# Designing a minibinder against a DUF2513 protein

The target is a DUF2513 domain-containing protein from Vibrionaceae, possibly a single domain of it.

Target sequence: MNNIQKFDELVAMLLAHLYENFPRRTEIDAFEFLGIDYEHHSFLEDNEGYEEYANKCQEVDFLLDTALWLIDSGFLYGKIENEVAGFYTSKKCIDITLSPKGLELLKLVPSSLEVSQNLGDKLVDTINQGAKDAGSKLVSEALTKFGSVNQLMNLFGNLGG

Its site combines a helical face, neighbouring strands and loops, and mixes aromatic with polar side chains. The binder is an 83-residue minibinder built around three helices.

Starting sequence: SLEEYNKNVDEIAFAAQEALAHLEYRIKNPGPFTLSFDSEIKALKRFIKILKKYQKEAPELLEKINKALAYVEDILKQIEEFE

This is the structural model for those sequences.
């Protein structure tokens, strides 16, 4: 799976979760959110064990970067925590929720208008059914069309002004 | 106890490996939106101090402690050179 497909899938999972909990600010543990278990022990003399762990960390860190992109792009409020405290690590999204821009995105109606629901409702249903590929496709289409909707909203604002 | 020293050395090694895994992620995924190493650098420096203390307090584990210390120092060096 390439980075853009993976990004779209993680965005779908994050937005579904946050829409379902809106407006509550939530905390997301990255390992727990991805359902990734790991054995907490030293791999100092176990190169294969370390490589397995490092590959899992690739997924976790990609989720955190995806969430950071959504925050920096203005879709989410919140912050990312990637800390070592004592012997514990913390890989979390903190006080995270949809911004007004994120909510606007999720209020869009997908191009398949046979279903009378917005993108947010559709993503929640799709992700809860485990259909991550379908959710990824919805996000890809929505982010492309979001620029067009913003363009139309700008035109309406100009007419009003 | 010697069991506590042994466990703590293992936990230090694991935490250092978590920092290494984050570095490997950053090497594979360079970009302007990546997480900082500030917490890892601070922790690795603290681990070095702890391991040096353990060299004196738990000489029965000296070989393991020295291996962990070299490992933590190498990871810290790699992270600082990356930044």
């Amino acid at each position: 799976m390439n980075n853009i497909q993976k990004f779209d899938e993680l965005v779908a999972m994050l937005l579904a979760h946050l829409y379902e909990n809106f407006p509550r600010r939530t905390e997301i543990d990255a390992f727990e959110f991805l359902g990734i278990d790991y054995e907490h022990h030293s791999f100092l003399e176990d190169n294969e064990g370390y490589e397995e762990y490092a590959n899992k960390c690739q997924e976790v860190d990609f989720l955190l970067d995806t969430a950071l992109w959504l925050i920096d792009s203005g879709f989410l409020y919140g912050k990312i925590e990637n800390e070592v405290a004592g012997f514990y690590t913390s890989k979390k999204c903190i006080d995270i929720t949809l911004s007004p821009k994120g909510l606007e995105l999720l209020k869009l109606v997908p191009s398949s208008l046979e279903v009378s629901q917005n993108l947010g409702d559709k993503l929640v249903d799709t992700i809860n059914q485990g259909a991550k590929d379908a959710g990824s496709k919805l996000v890809s289409e929505a982010l492309t069309k979001f620029g067009s909707v913003n363009q139309l909203m700008n035109l309406f604002g100009n007419l009003g002004g | 106890s010697l069991e506590e020293y042994n466990k703590n050395v293992d936990e230090i090694a694991f935490a250092a490996q978590e920092a290494l895994a984050h570095l490997e992620y950053r090497i594979k995924n360079p970009g302007p939106f990546t997480l900082s190493f500030d917490s890892e650098i601070k922790a690795l420096k603290r681990f070095i101090k702890i391991l040096k203390k353990y060299q004196k307090e738990a000489p029965e584990l000296l070989e393991k402690i020295n291996k962990a210390l070299a490992y933590v120092e190498d990871i810290l060096k790699q992270i600082e050179e990356f930044e």

All structures and binding outcomes here come from computed models of the complex, not from measurement. Each trial makes substitutions in the reference, the best design so far, and is compared with it.

## Trial 1: I12V

Q: Binder I12, in helix 1, rests against target F87. What does I12V do?

A: The modelled interface deteriorates sharply. Valine still meets F87, but contacts with target F43 and L68 disappear. The shorter side chain may change how the helix sits.

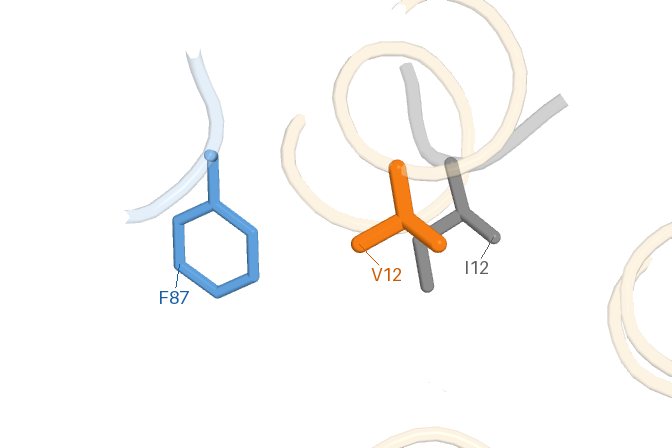
I12V beside target F87, with the old side chain gray, the new one orange and target residues blue. Throughout, dashed lines are the polar contacts of just the one model drawn; the description keeps to bonds found in a majority of the models.

## Trial 2: Q17F

Q: Binder Q17, in helix 1, hydrogen-bonds to the backbone of target F43 and lies against F43 and Y50. How does Q17F fare?

A: It is a better predicted binder and becomes the reference. The ring contacts target F43, Y50, Y53 and A54, and binder K28 gains a hydrogen bond to target Q58. Filling this aromatic patch probably outweighs losing the backbone bond and some neighbouring contacts.

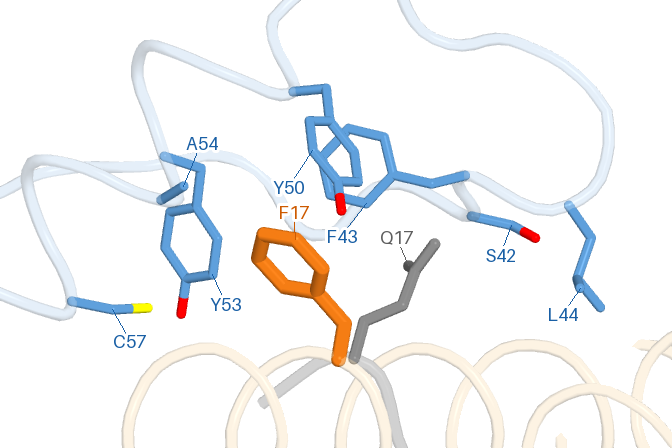
Q17F among target F43, Y50, Y53 and A54.

## Trial 3: S39Y

Q: Binder S39, in helix 2, touches target E83 and hydrogen-bonds to the V84 backbone. What follows from S39Y?

A: The result is a much poorer predicted binder. Tyrosine lies against target N82 and E83 without the backbone bond, suggesting that a small hydroxyl fits here more readily.

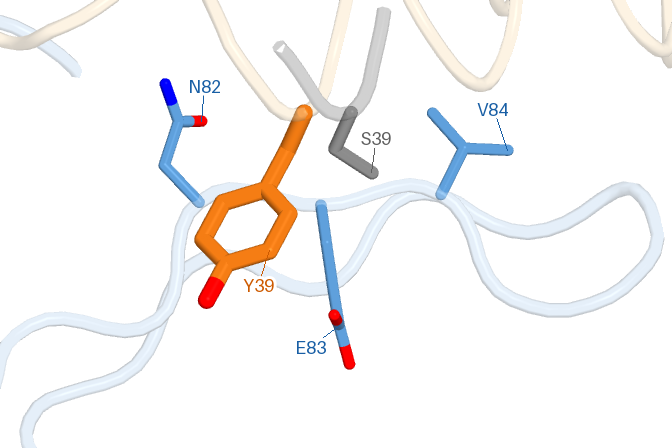
S39Y with target N82, E83 and V84.

## Trial 4: P32S+T34S

Q: In the binder's loop, P32 has no lasting target contact and T34 grazes target D65. What about P32S+T34S?

A: The modelled interface deteriorates greatly. Both serines only brush the target, and binder K28 loses its bond to target Q58. The loop may be floppier, though neither substitution is isolated.

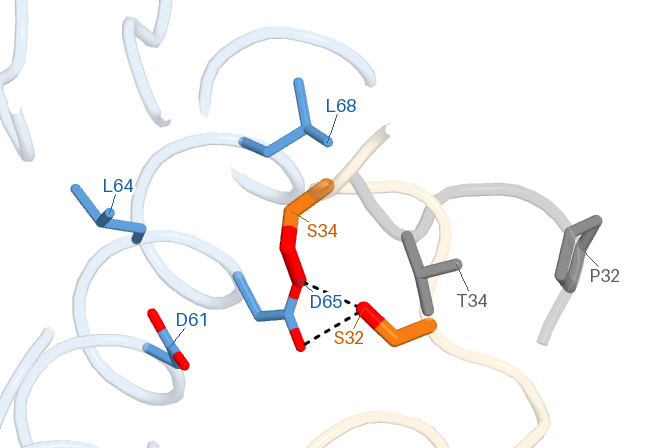
P32S+T34S near target D65 and L68.

## Trial 5: D10F+F17N

Q: In helix 1, binder D10 hydrogen-bonds to target S42, while F17 occupies the aromatic patch. How does D10F+F17N compare?

A: It is a far poorer predicted binder, with no reliable placement on the target. Losing either the polar bond or the ring could be responsible.

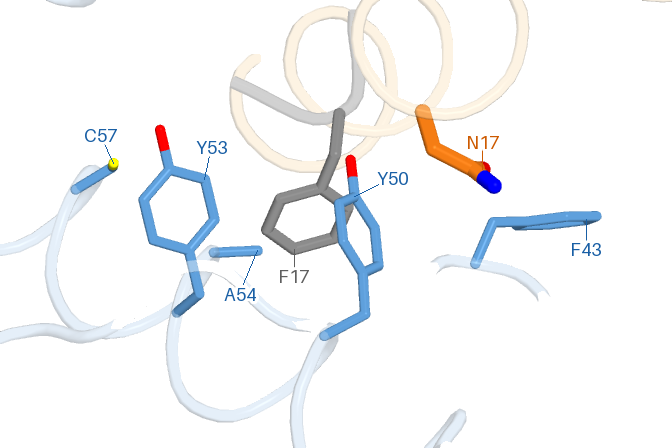
F17N with target F43, Y50, Y53 and A54.

## Trial 6: D10L

Q: Binder D10 both touches and hydrogen-bonds to target S42. What happens with D10L alone?

A: The modelled interface deteriorates severely, leaving the binder's position uncertain. Leucine, like phenylalanine, cannot accept a hydrogen bond from serine, which may explain the loss.

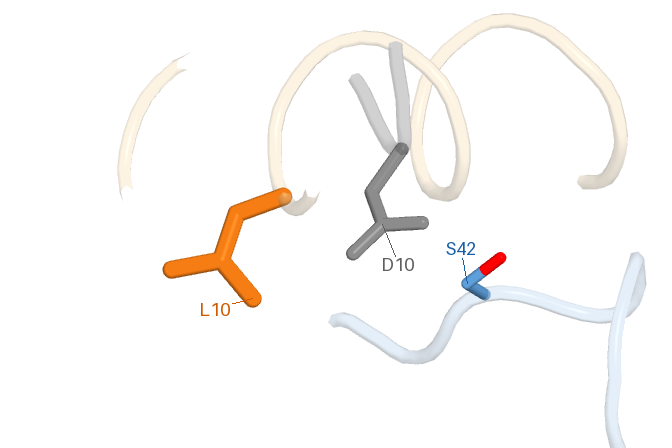
D10L near target S42, with the variant laid onto the earlier design's pose.

## Trial 7: E18Q+E40T

Q: Binder E18, in helix 1, hydrogen-bonds to target Y53 and T89, and binder E40, in helix 2, to target N82. What does E18Q+E40T do?

A: This pair gives a poorer predicted binder. Q18 keeps only the T89 bond, and T40 bonds to the target's V84 backbone instead. New contacts elsewhere apparently fail to make up for losses that include the Y53 and N82 bonds.

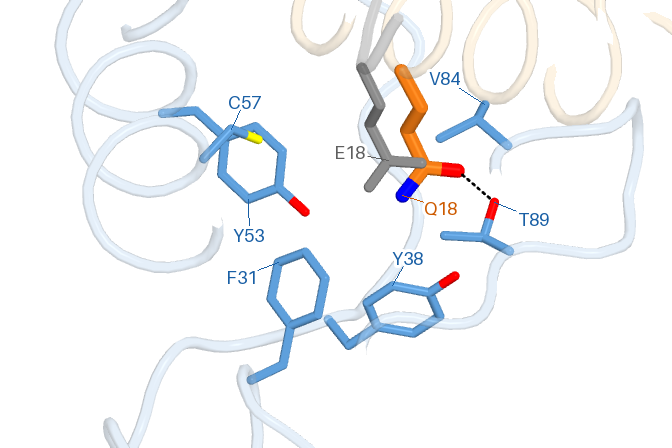
E18Q with target Y38, Y53 and T89.

## Trial 8: N8D

Q: Binder N8, in helix 1, leans on target F87. Does N8D matter?

A: The modelled interface is essentially unchanged, and the reference stays. Aspartate keeps the contact, so size may matter more here than charge.

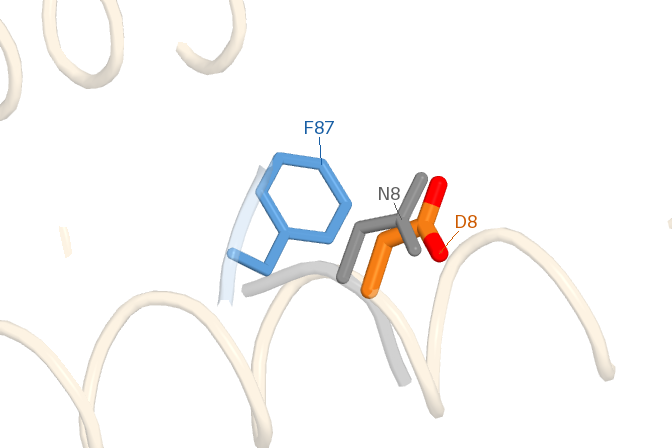
N8D beside target F87.

## Trial 9: E11H+A43S

Q: Binder E11, in helix 1, meets target H40 and F87, while A43, in helix 2, meets target V84. How does E11H+A43S fare?

A: The modelled interface deteriorates. H11 additionally reaches target Y88, and S43 bonds to the V84 backbone, while binder F14 loses target Y53. These mixed changes do not clearly explain the result.

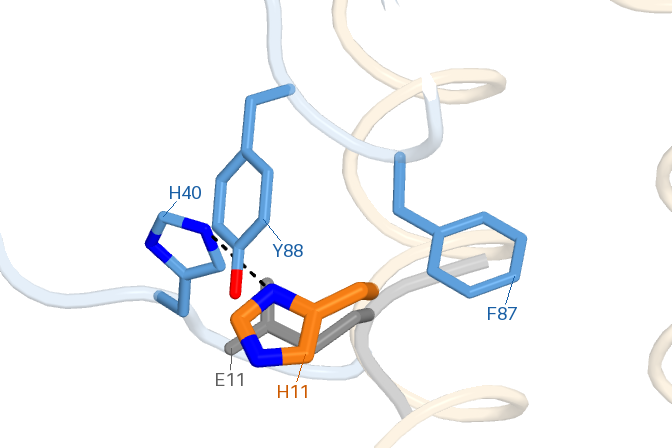
E11H with target H40, F87 and Y88.

## Trial 10: E24D+F33R

Q: Binder E24, in helix 1, skims target Q58, and loop residue F33 skims target D65, L68 and D72. What comes of E24D+F33R?

A: The modelled interface improves, and both substitutions enter the reference. D24 still only skims Q58, and R33 holds no lasting contact. Binder E11 gains a hydrogen bond to target Y88, and the S36 backbone to target N82, while K28 loses its bond. The benefit may be indirect and cannot be assigned to either substitution.

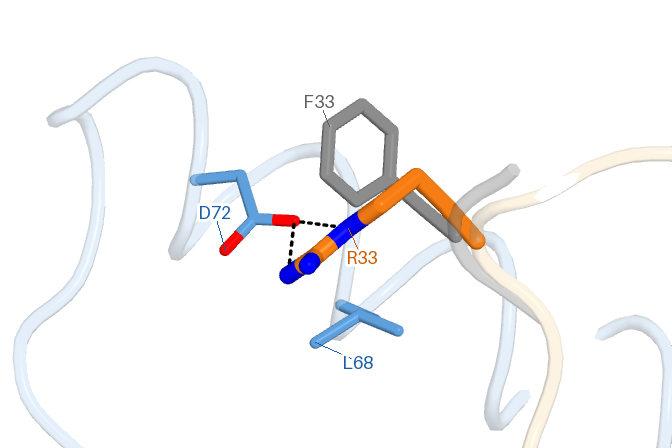
F33R near target L68 and D72.

## Trial 11: F17Q+L20Y

Q: In helix 1, binder F17 fills the aromatic patch and L20 just reaches target Y50. What about F17Q+L20Y?

A: The variant is a much poorer predicted binder. Q17 keeps target F43 and Y50 but loses Y53 and A54, and Y20 finds no stable partner. This fits the ring's value in trial 2, although Y20 may contribute.

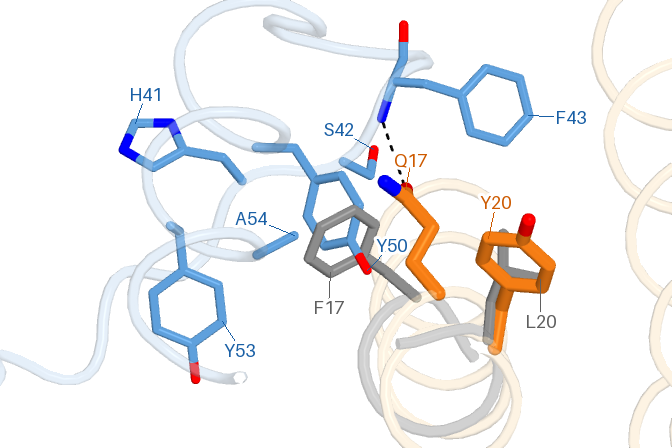
F17Q+L20Y with target F43, Y50, Y53 and A54.

## Trial 12: F14L+E18H

Q: In helix 1, binder F14 contacts target Y38, F43 and Y53, while E18 hydrogen-bonds to target Y53 and T89. How does F14L+E18H compare?

A: It is a better predicted binder, and both substitutions are carried forward. L14 lies against target E39 and H40. H18 keeps both hydrogen bonds and nestles against target Y38, Y53 and T89. The smaller leucine may make room for histidine's polar ring, but the two are only tested together.

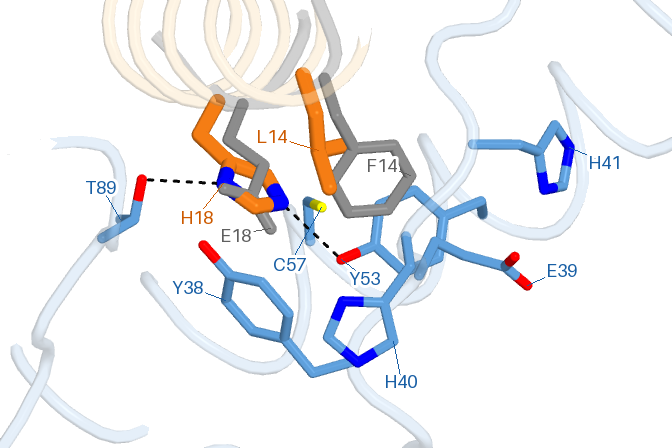
F14L+E18H among target Y38, E39, H40, Y53 and T89.

## Trial 13: F17M+F47L

Q: Binder F17 sits in the aromatic patch, and F47, in helix 2, touches target F87. What does F17M+F47L do?

A: The modelled interface deteriorates. M17 keeps target Y50 and Y53 but loses F43 and A54, while L47 still meets F87. Flexible methionine probably covers the patch less well, though either lost ring could matter.

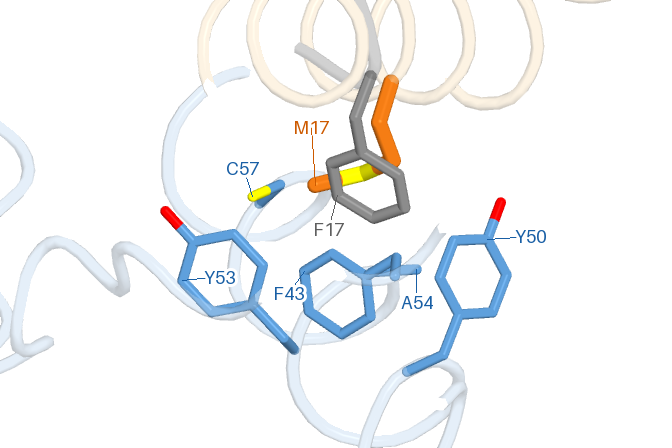
F17M with target F43, Y50, Y53 and A54.

## Trial 14: T34S+E40F

Q: Binder loop residue T34 brushes target D65 and L68, and binder E40 hydrogen-bonds to target N82. What follows from T34S+E40F?

A: A far poorer predicted binder results, with no dependable docking. Phenylalanine cannot keep the N82 bond, but T34S also appears in trial 4, so the cause is unresolved.

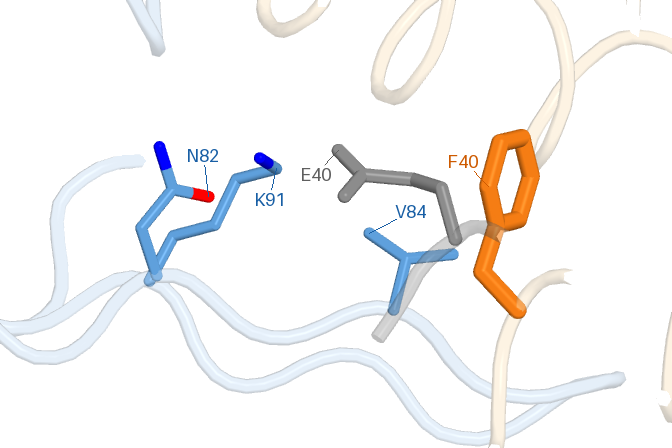
E40F with target N82, V84 and K91.

## Trial 15: A15V+P32S

Q: Binder A15, in helix 1, lightly touches target V84, F87 and T89, while loop residue P32 has no regular partner. How does A15V+P32S fare?

A: The modelled interface deteriorates sharply, and no trustworthy arrangement emerges. Crowding by valine and a looser loop are both plausible causes.

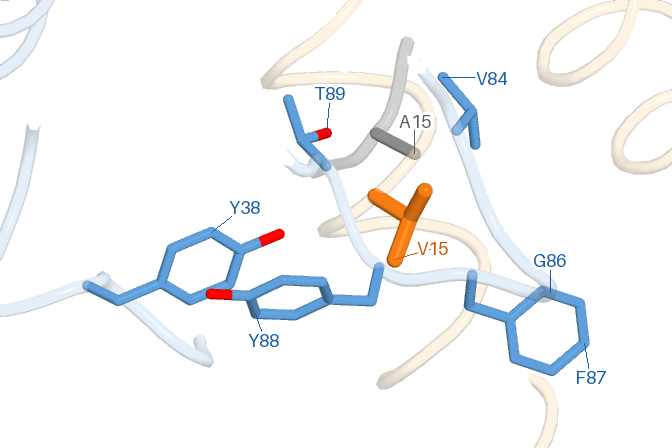
A15V near target V84, F87 and T89, with the variant laid onto the earlier design's pose.

## Trial 16: D10N+A15V

Q: Binder D10 bonds to target S42, and A15 sits close to target V84, F87 and T89. What about D10N+A15V?

A: It is a much poorer predicted binder, again without a clear placement. Asparagine can still hydrogen-bond but lacks the charge, and its effect cannot be separated from valine's.

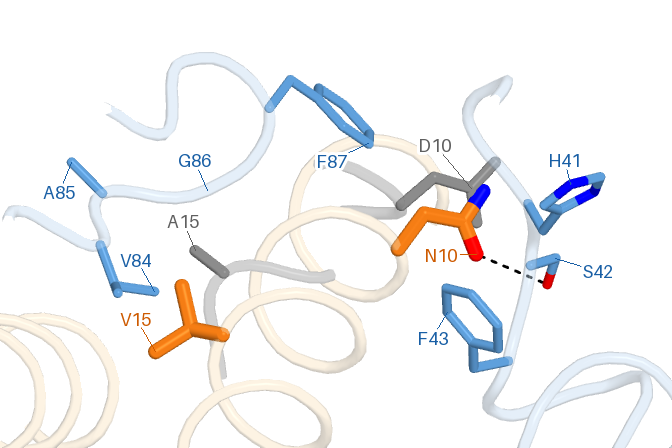
D10N+A15V with target S42, V84 and F87.

## Trial 17: A15V

Q: Binder A15 makes only glancing contact with target V84, F87 and T89. What does A15V do alone?

A: The modelled interface deteriorates greatly, and the binder cannot be placed with confidence. Valine alone could therefore account for trials 15 and 16. Alanine's light contact probably marks a gap too narrow for a branched side chain.

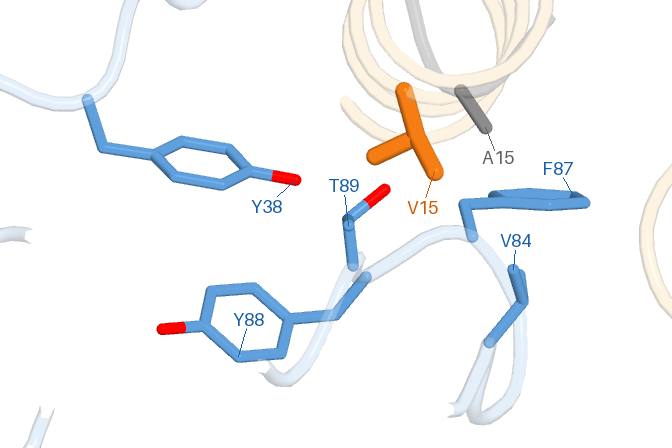
A15V near target V84, F87 and T89, with the variant laid onto the earlier design's pose.

## The final design

The overall best comes from trial 12 and carries F14L+Q17F+E18H+E24D+F33R. It is a far better predicted binder than the start, with a confidently modelled interface.

Final sequence: SLEEYNKNVDEIALAAFHALAHLDYRIKNPGPRTLSFDSEIKALKRFIKILKKYQKEAPELLEKINKALAYVEDILKQIEEFE

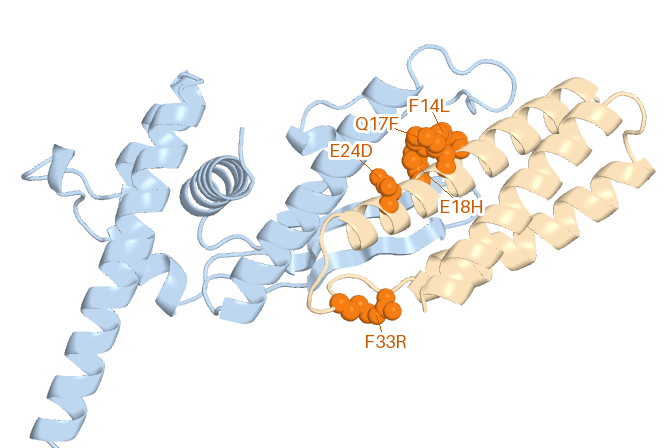
The final complex, with the target pale blue, the binder pale orange and side chains that differ from the start as orange spheres.

## What this target wants

The predictions favor phenylalanine at binder position 17, covering target F43, Y50, Y53 and A54. Beside it, they favor leucine at 14 paired with histidine at 18, which bonds to target Y53 and T89. Binder I12, F47 and I50 give target F87 hydrophobic company, while position 8 accepts asparagine or aspartate.

The favored design also keeps hydrogen bonds from binder D10 to target S42, S39 to the V84 backbone and E40 to N82. Binder Y25 against target Q58, D61, F62 and D65, and K64 in a salt bridge with target E45, extend the interface but are untested.

The predictions argue most directly against leucine at 10, valine at 12 or 15, and tyrosine at 39. Replacing E40 or putting serine at 32 or 34 also looks risky, though that evidence comes only from paired substitutions.